# Mutating a minibinder against a Flavobacterium DUF2383 protein

The target was a DUF2383 domain-containing protein from Flavobacterium.

Target sequence: MSTKKSIDTLNIFIKINNNRFESYILASKQINEYDLTTLFVGFQEKSKQYKAELVSEIQKLGGKPATESPIILLISKFWMELRSKFKIKDREDILNRCEYDADVTLKKYTKVLNNNIDYLSHKHQNIIKAQHQSIKKDHDTLKGLGDLLVTCRRFNLNTQT

Starting binder sequence: MSEEDKKKAVRNLREGIKLLKKAKNSDDYEEVYRNVKEAMALLAQLFKISGDVFAKVDRIIMDADVDDVDEIIRKLEELLEEVENA

All structures and binding effects described here were predicted, and none was measured.

## Round 1: Tyr33Ile + Phe47Tyr + Asp68His

The likely effect of Tyr33Ile + Phe47Tyr + Asp68His was that binding got neither stronger nor weaker. On binder helix 2, Ile33 kept tyrosine's contacts with target Leu74 and Phe78, and Tyr47 still met target Phe86. Binder loop residue 68 only grazed the target in either form. The starting design remained the incumbent, the best so far.

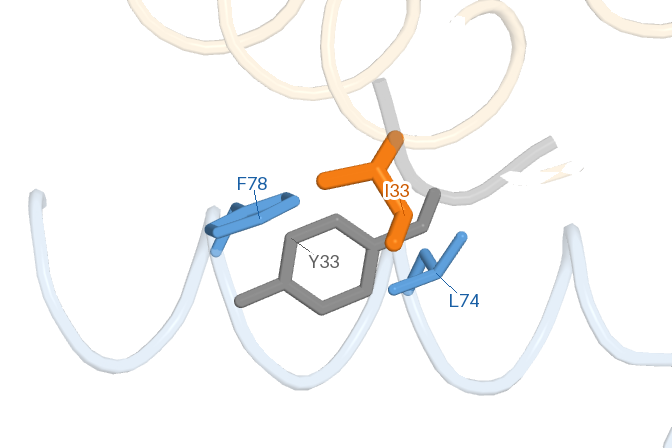
Tyr33Ile beside target Leu74 and Phe78, with the old side chain gray, the new one orange and target residues blue. Throughout, dashed lines are the polar contacts of just the one model drawn; the text goes by what most predictions agree on, which may be fewer bonds.

## Round 2: Ala41Phe

With Ala41Phe in place, predicted binding stayed level, and the incumbent stood. Like alanine, the ring on helix 2 only brushed target Leu82, so its added hydrophobic surface probably went unburied.

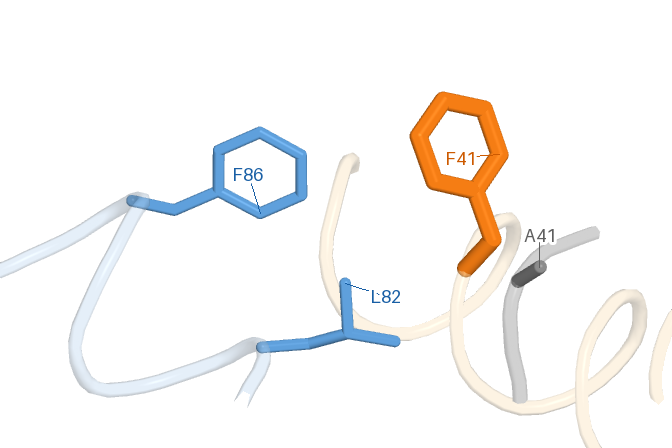
Ala41Phe with target Leu82 and Phe86.

## Round 3: Leu20Val + Met40Ile + Ile61Met

Variant Leu20Val + Met40Ile + Ile61Met was modelled as equivalent to the incumbent and was not kept. The shorter Val20 and Ile40 both lost their packing against target Ile75, while Met61 stayed on target Trp79. Binder Phe54 newly reached target Leu82 and Phe86, perhaps offsetting the losses.

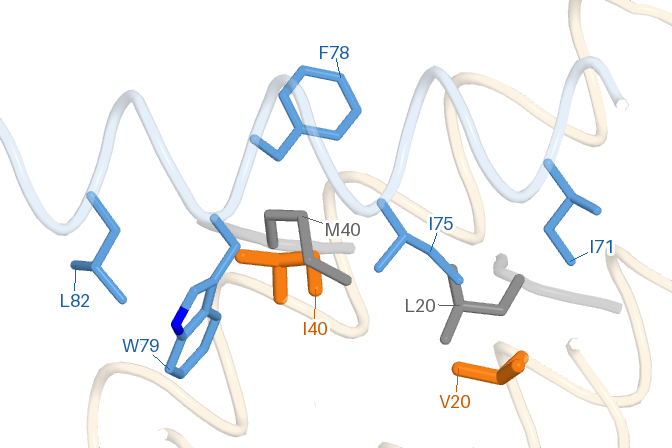
Met40Ile and Leu20Val with target Ile71, Ile75, Phe78, Trp79 and Leu82.

## Round 4: Asp63Glu

Computationally, the binder carrying Asp63Glu bound far more favorably than the incumbent, and replaced it. On helix 3, aspartate had scarcely reached target Tyr100. Glutamate, one methylene longer, hydrogen-bonded to that tyrosine and packed against target Val104, while binder Ala64 gained a backbone hydrogen bond to target Lys108. Since the charge was unchanged, reach was the likely explanation.

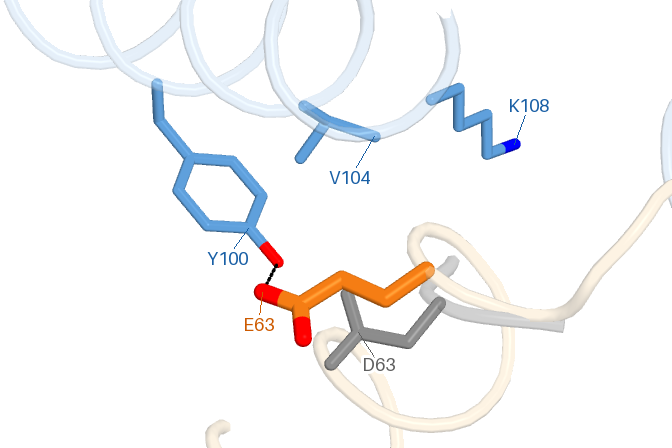
Asp63Glu with target Tyr100, Val104 and Lys108.

## Round 5: Ala23Ile + Ala41Glu + Ala55Asp

The predicted effect of Ala23Ile + Ala41Glu + Ala55Asp was stronger binding, and all three were carried forward. Glu41 lay against target Leu82, which alanine had only skimmed. Ile23 on helix 1 made marginal contact, and position 55 on helix 3 had no stable partner before or after. Binder Asp58 gained a salt bridge to target Arg97. No single mutation could be credited.

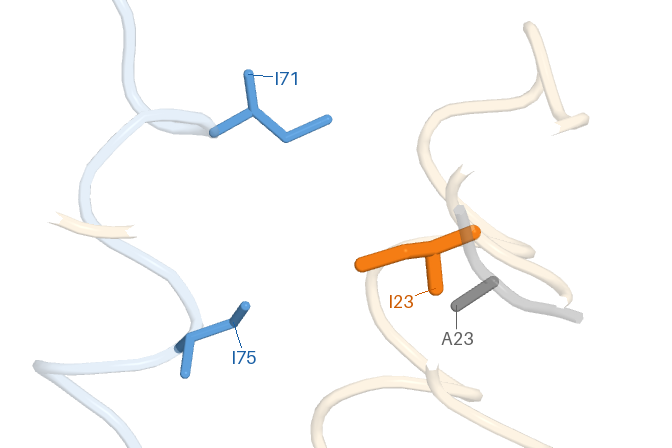
Ala23Ile with target Ile71 and Ile75.

## Round 6: Val32Ala + Phe47Trp + Val66Leu

With Val32Ala + Phe47Trp + Val66Leu in place, computed binding fell, and the incumbent stayed. Ala32 largely lost valine's contact with target Ile71. Trp47 kept target Phe86 and added Lys87, while Leu66 in the loop retained target Lys15 and Ile16. Lost packing or awkward new bulk could have been responsible.

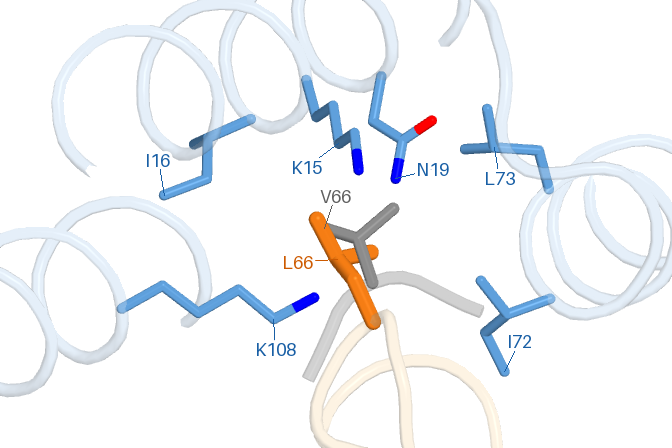
Val66Leu among target Lys15, Ile16, Asn19, Ile72, Leu73 and Lys108.

## Round 7: Asp65Ser + Asp67Asn + Val69Leu

In the prediction, variant Asp65Ser + Asp67Asn + Val69Leu behaved as a severely compromised binder and was dropped. Ser65 lost the salt bridge to target Lys111, while Asn67 and Leu69 loosened their hold on target Ile72 and Ile75, respectively. Binder Ala64 lost its backbone bond too. Removing two loop acids near target lysines plausibly hurt, though neither change was isolated.

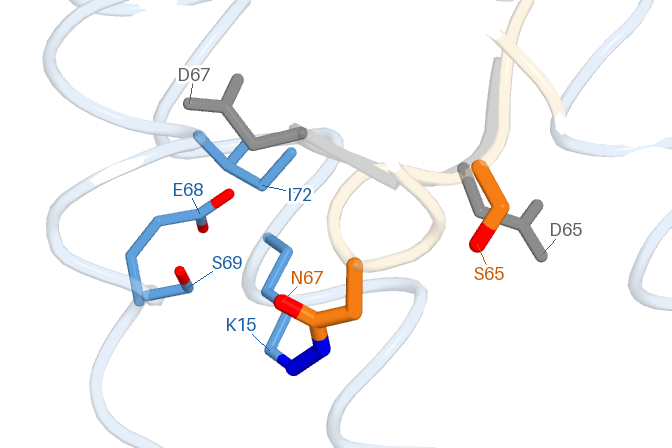
Asp67Asn and Asp65Ser with target Lys15, Glu68, Ser69 and Ile72, the old binder overlaid on the new pose.

## Round 8: Phe47Trp + Met62Leu + Asp67Phe

Computationally, Phe47Trp + Met62Leu + Asp67Phe bound far less favorably than the incumbent, which stayed. On helix 3, Met62 had spanned target Trp79, Met80 and Arg83; branched leucine kept only the arginine and added target Tyr100. Phe67 drew away from target Ile72, whereas Trp47 remained on target Phe86. The bonds from binder Asp58 to target Arg97 and from binder Ala64 to target Lys108 also vanished, suggesting a wider disturbance.

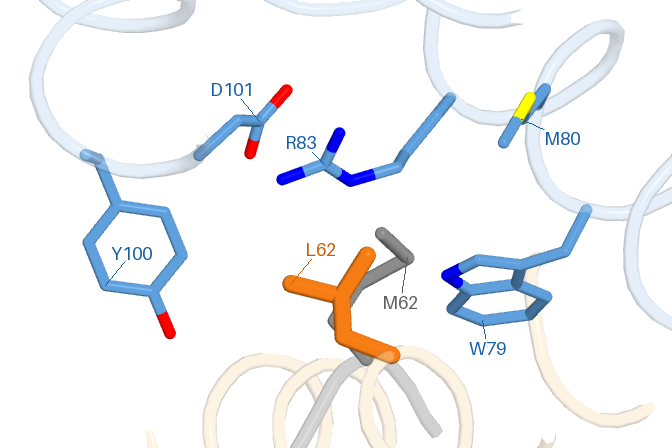
Met62Leu with target Trp79, Met80, Arg83, Tyr100 and Asp101.

## Round 9: Ile61Met

The expected effect of Ile61Met alone was weaker binding, so it was set aside. Both side chains rested on target Trp79, but neighboring binder Met62 shifted from that ring to target Tyr100. The same Trp79 contact had disappeared in round 3, where the other mutations or the earlier background may have masked a cost.

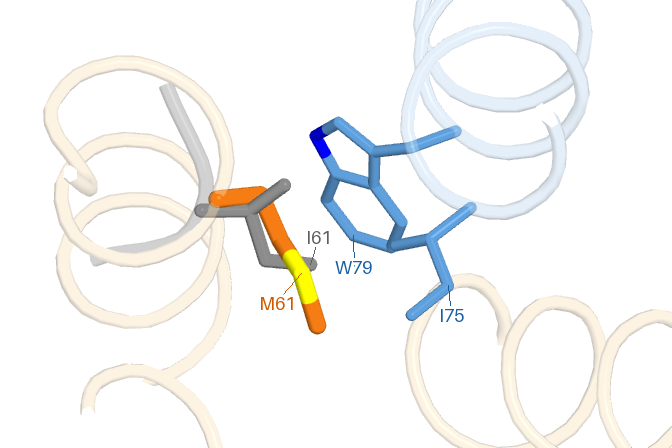
Ile61Met with target Ile75 and Trp79.

## Round 10: Ala44Met

With Ala44Met in place, predicted binding fell sharply, and alanine was retained. On helix 2, its methyl group had fitted against target Leu82 and Phe86. Methionine also reached target Trp79 and Arg83, yet binder Val32 lost target Ile71 and binder Asp58 lost target Arg97. The longer side chain probably wedged the surfaces apart despite touching more residues.

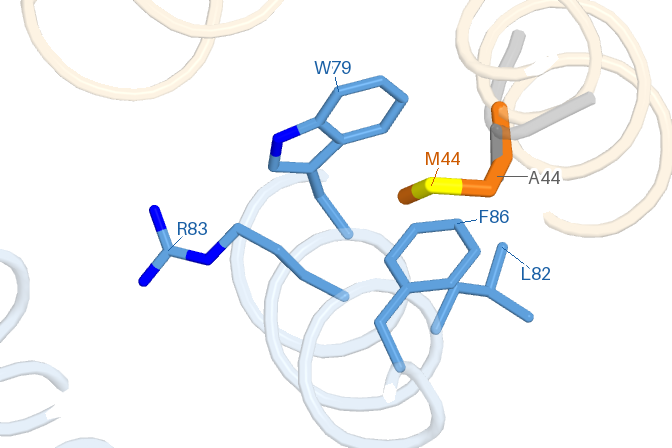
Ala44Met with target Trp79, Leu82, Arg83 and Phe86.

## Round 11: Tyr33Glu + Leu43Phe + Val69Pro

Variant Tyr33Glu + Leu43Phe + Val69Pro was modelled as a poorer binder and was discarded. Glu33 still met target Leu74 and Phe78, Phe43 still met target Trp79, and position 69 on helix 4 traded target Ile75 for Ile72. A charge against hydrophobic residues may have been costly, as may proline's constraint on the backbone.

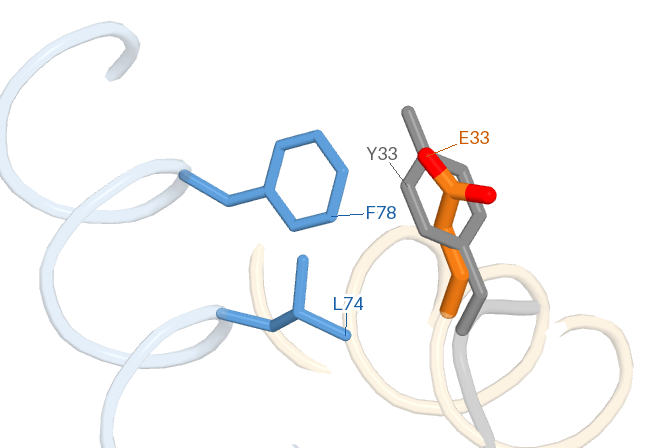
Tyr33Glu with target Leu74 and Phe78.

## Round 12: Asp67Leu

Computationally, the binder carrying Asp67Leu bound less favorably than the incumbent, which held. Aspartate had packed against target Ile72, but leucine, although hydrophobic, hardly reached it. Binder Asp58 and Met62 also changed contacts. Every replacement at position 67 belonged to a losing variant, suggesting that aspartate suited the loop's shape or the nearby target lysines.

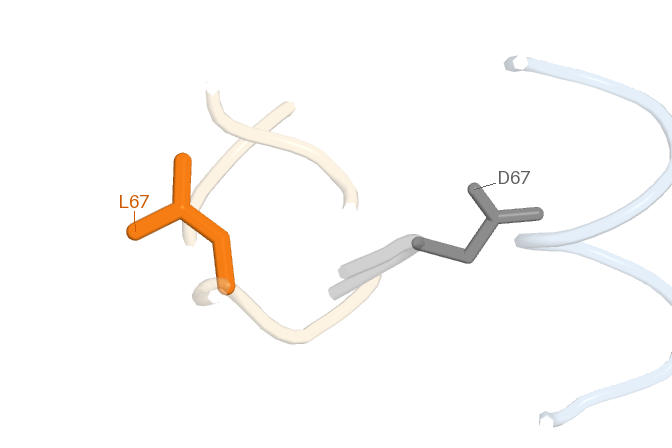
Asp67Leu, with the old binder overlaid on the new pose and no target residue near enough to draw.

## Round 13: Tyr33Leu + Lys37Tyr + Met40Val

Tyr33Leu + Lys37Tyr + Met40Val was predicted to make binding neither stronger nor weaker, and was not adopted. All three helix 2 positions kept their partners, including target Phe78. Tyr37 and Val40 added target Leu82 as binder Glu41 lost it. This hydrophobic patch seemed to accept several uncharged shapes.

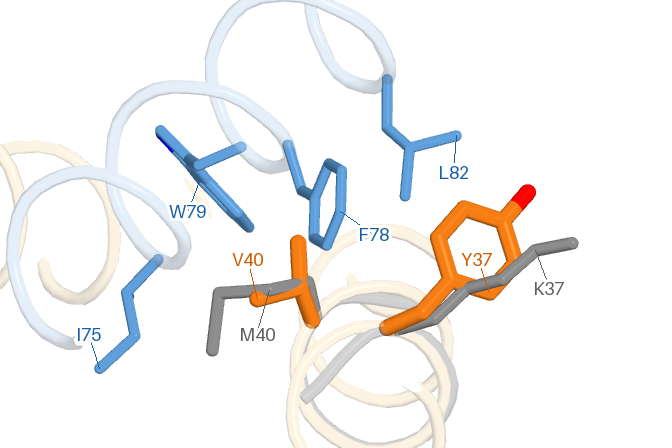
Met40Val and Lys37Tyr with target Ile75, Phe78, Trp79 and Leu82.

## Round 14: Met40Trp

With Met40Trp in place, modelled binding fell, so methionine stayed. Tryptophan kept the old contacts, added target Leu82 and hydrogen-bonded to the backbone of target Ile75. However, binder Tyr33 and Val36 both came off target Phe78. Isoleucine and valine had been tolerated here in combinations, so the large indole probably crowded out its neighbors.

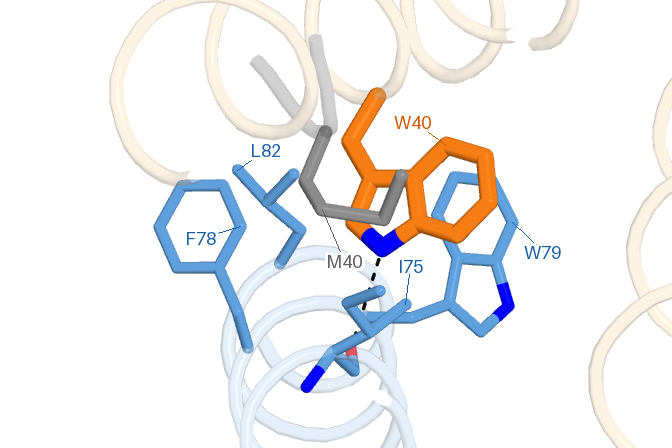
Met40Trp with target Ile75, Phe78, Trp79 and Leu82.

## Round 15: Phe54Ala

Variant Phe54Ala behaved as an improved binder in the prediction and became the incumbent. On helix 3, phenylalanine had lain against target Trp79 and Phe86, whereas alanine only skimmed the tryptophan. Binder Phe47 now reached target Trp79 and Arg83, although binder Leu43 lost its contact. Removing one ring apparently let another settle in.

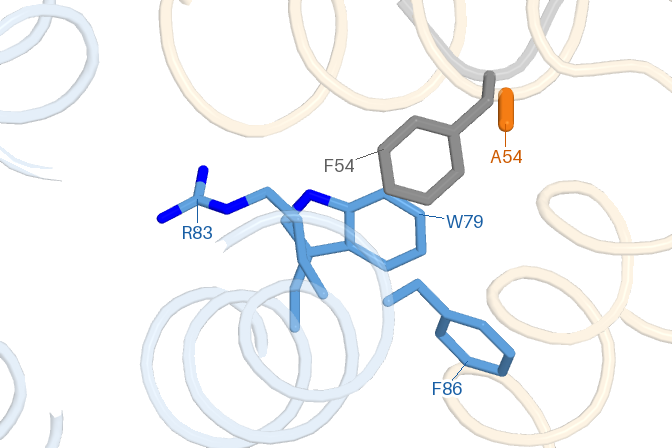
Phe54Ala with target Trp79, Arg83 and Phe86.

## Round 16: Glu41Arg

Computationally, the binder carrying Glu41Arg bound comparably to the incumbent, which was retained. Arginine gave up most of glutamate's contact with target Leu82 and reversed the charge. Together with round 2, this suggested that position 41 contributed little.

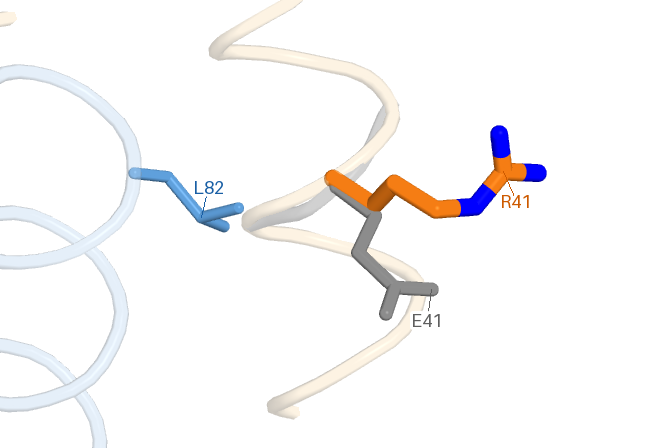
Glu41Arg with target Leu82.

## Round 17: Asp52Glu

The expected effect of Asp52Glu was essentially unchanged binding, and it was not kept. Neither acid on helix 3 engaged the target consistently, so extra length presumably offered nothing without a partner in range.

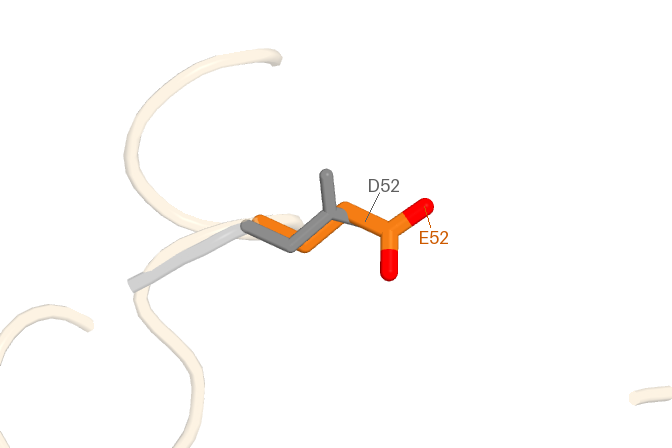
Asp52Glu, with no target residue near enough to draw.

## Round 18: Glu63Asp

With Glu63Asp in place, predicted binding fell steeply, and glutamate stayed. Aspartate lost both the hydrogen bond and the packing with target Tyr100, and binder Ala64 lost its backbone bond to target Lys108. This mirrored round 4 and supported reach as the explanation.

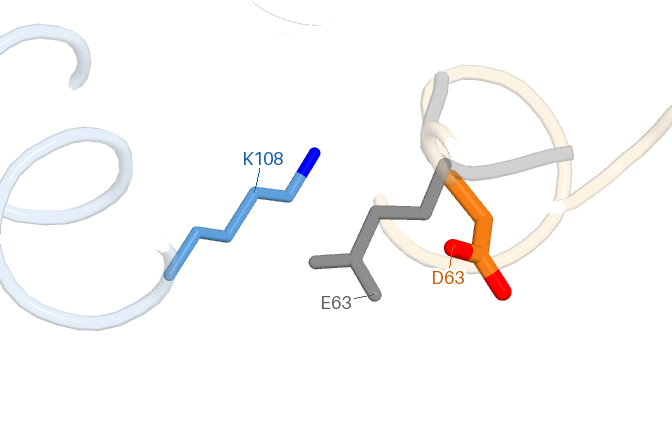
Glu63Asp with target Lys108, the old binder overlaid on the new pose.

## The final design

The best design was the round 15 incumbent, carrying Ala23Ile + Ala41Glu + Phe54Ala + Ala55Asp + Asp63Glu. It was predicted to bind far better than the start, with a confidently modelled interface.

Final binder sequence: MSEEDKKKAVRNLREGIKLLKKIKNSDDYEEVYRNVKEAMELLAQLFKISGDVADKVDRIIMEADVDDVDEIIRKLEELLEEVENA

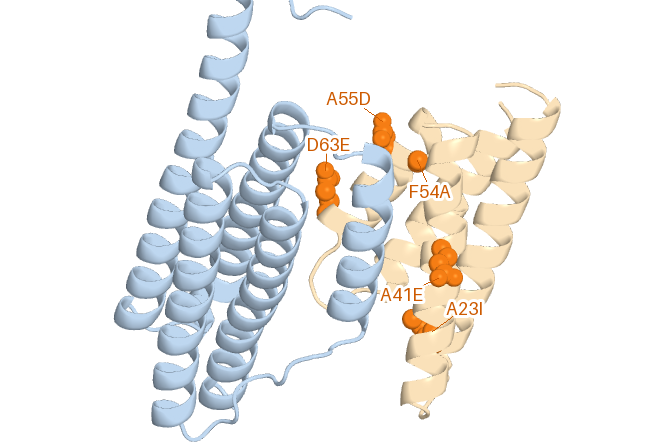
The final complex, with the target pale blue, the binder pale orange and side chains that differ from the start as orange spheres.

## What this target wants from a binder

The predictions favored hydrophobic cover for the target stretch from Ile71 to Phe86, centered on Phe78 and Trp79. Binder Tyr33, Val36, Met40, Phe47, Val57, Ile61 and Met62 supplied much of it. Position 33 accepted aromatic or aliphatic residues, position 40 medium-sized hydrophobic ones, and position 61 did better with isoleucine than methionine. Alanine was preferred at 44 and 54, while 41 and 52 were permissive.

Around that core, the predictions favored well-placed acids, above all binder Glu63 reaching target Tyr100. In the final model, binder Asp58 formed salt bridges with target Arg83 and Arg97, and binder Asp55, Asp65 and Asp67 paired with target Lys87, Lys111 and Lys15, respectively. Binder residues 62 and 64 made backbone hydrogen bonds to target Lys108.

The predictions disfavored shortening binder Glu63, replacing the loop aspartates, and adding bulk at positions 40 or 44, where new contacts came at the expense of existing ones.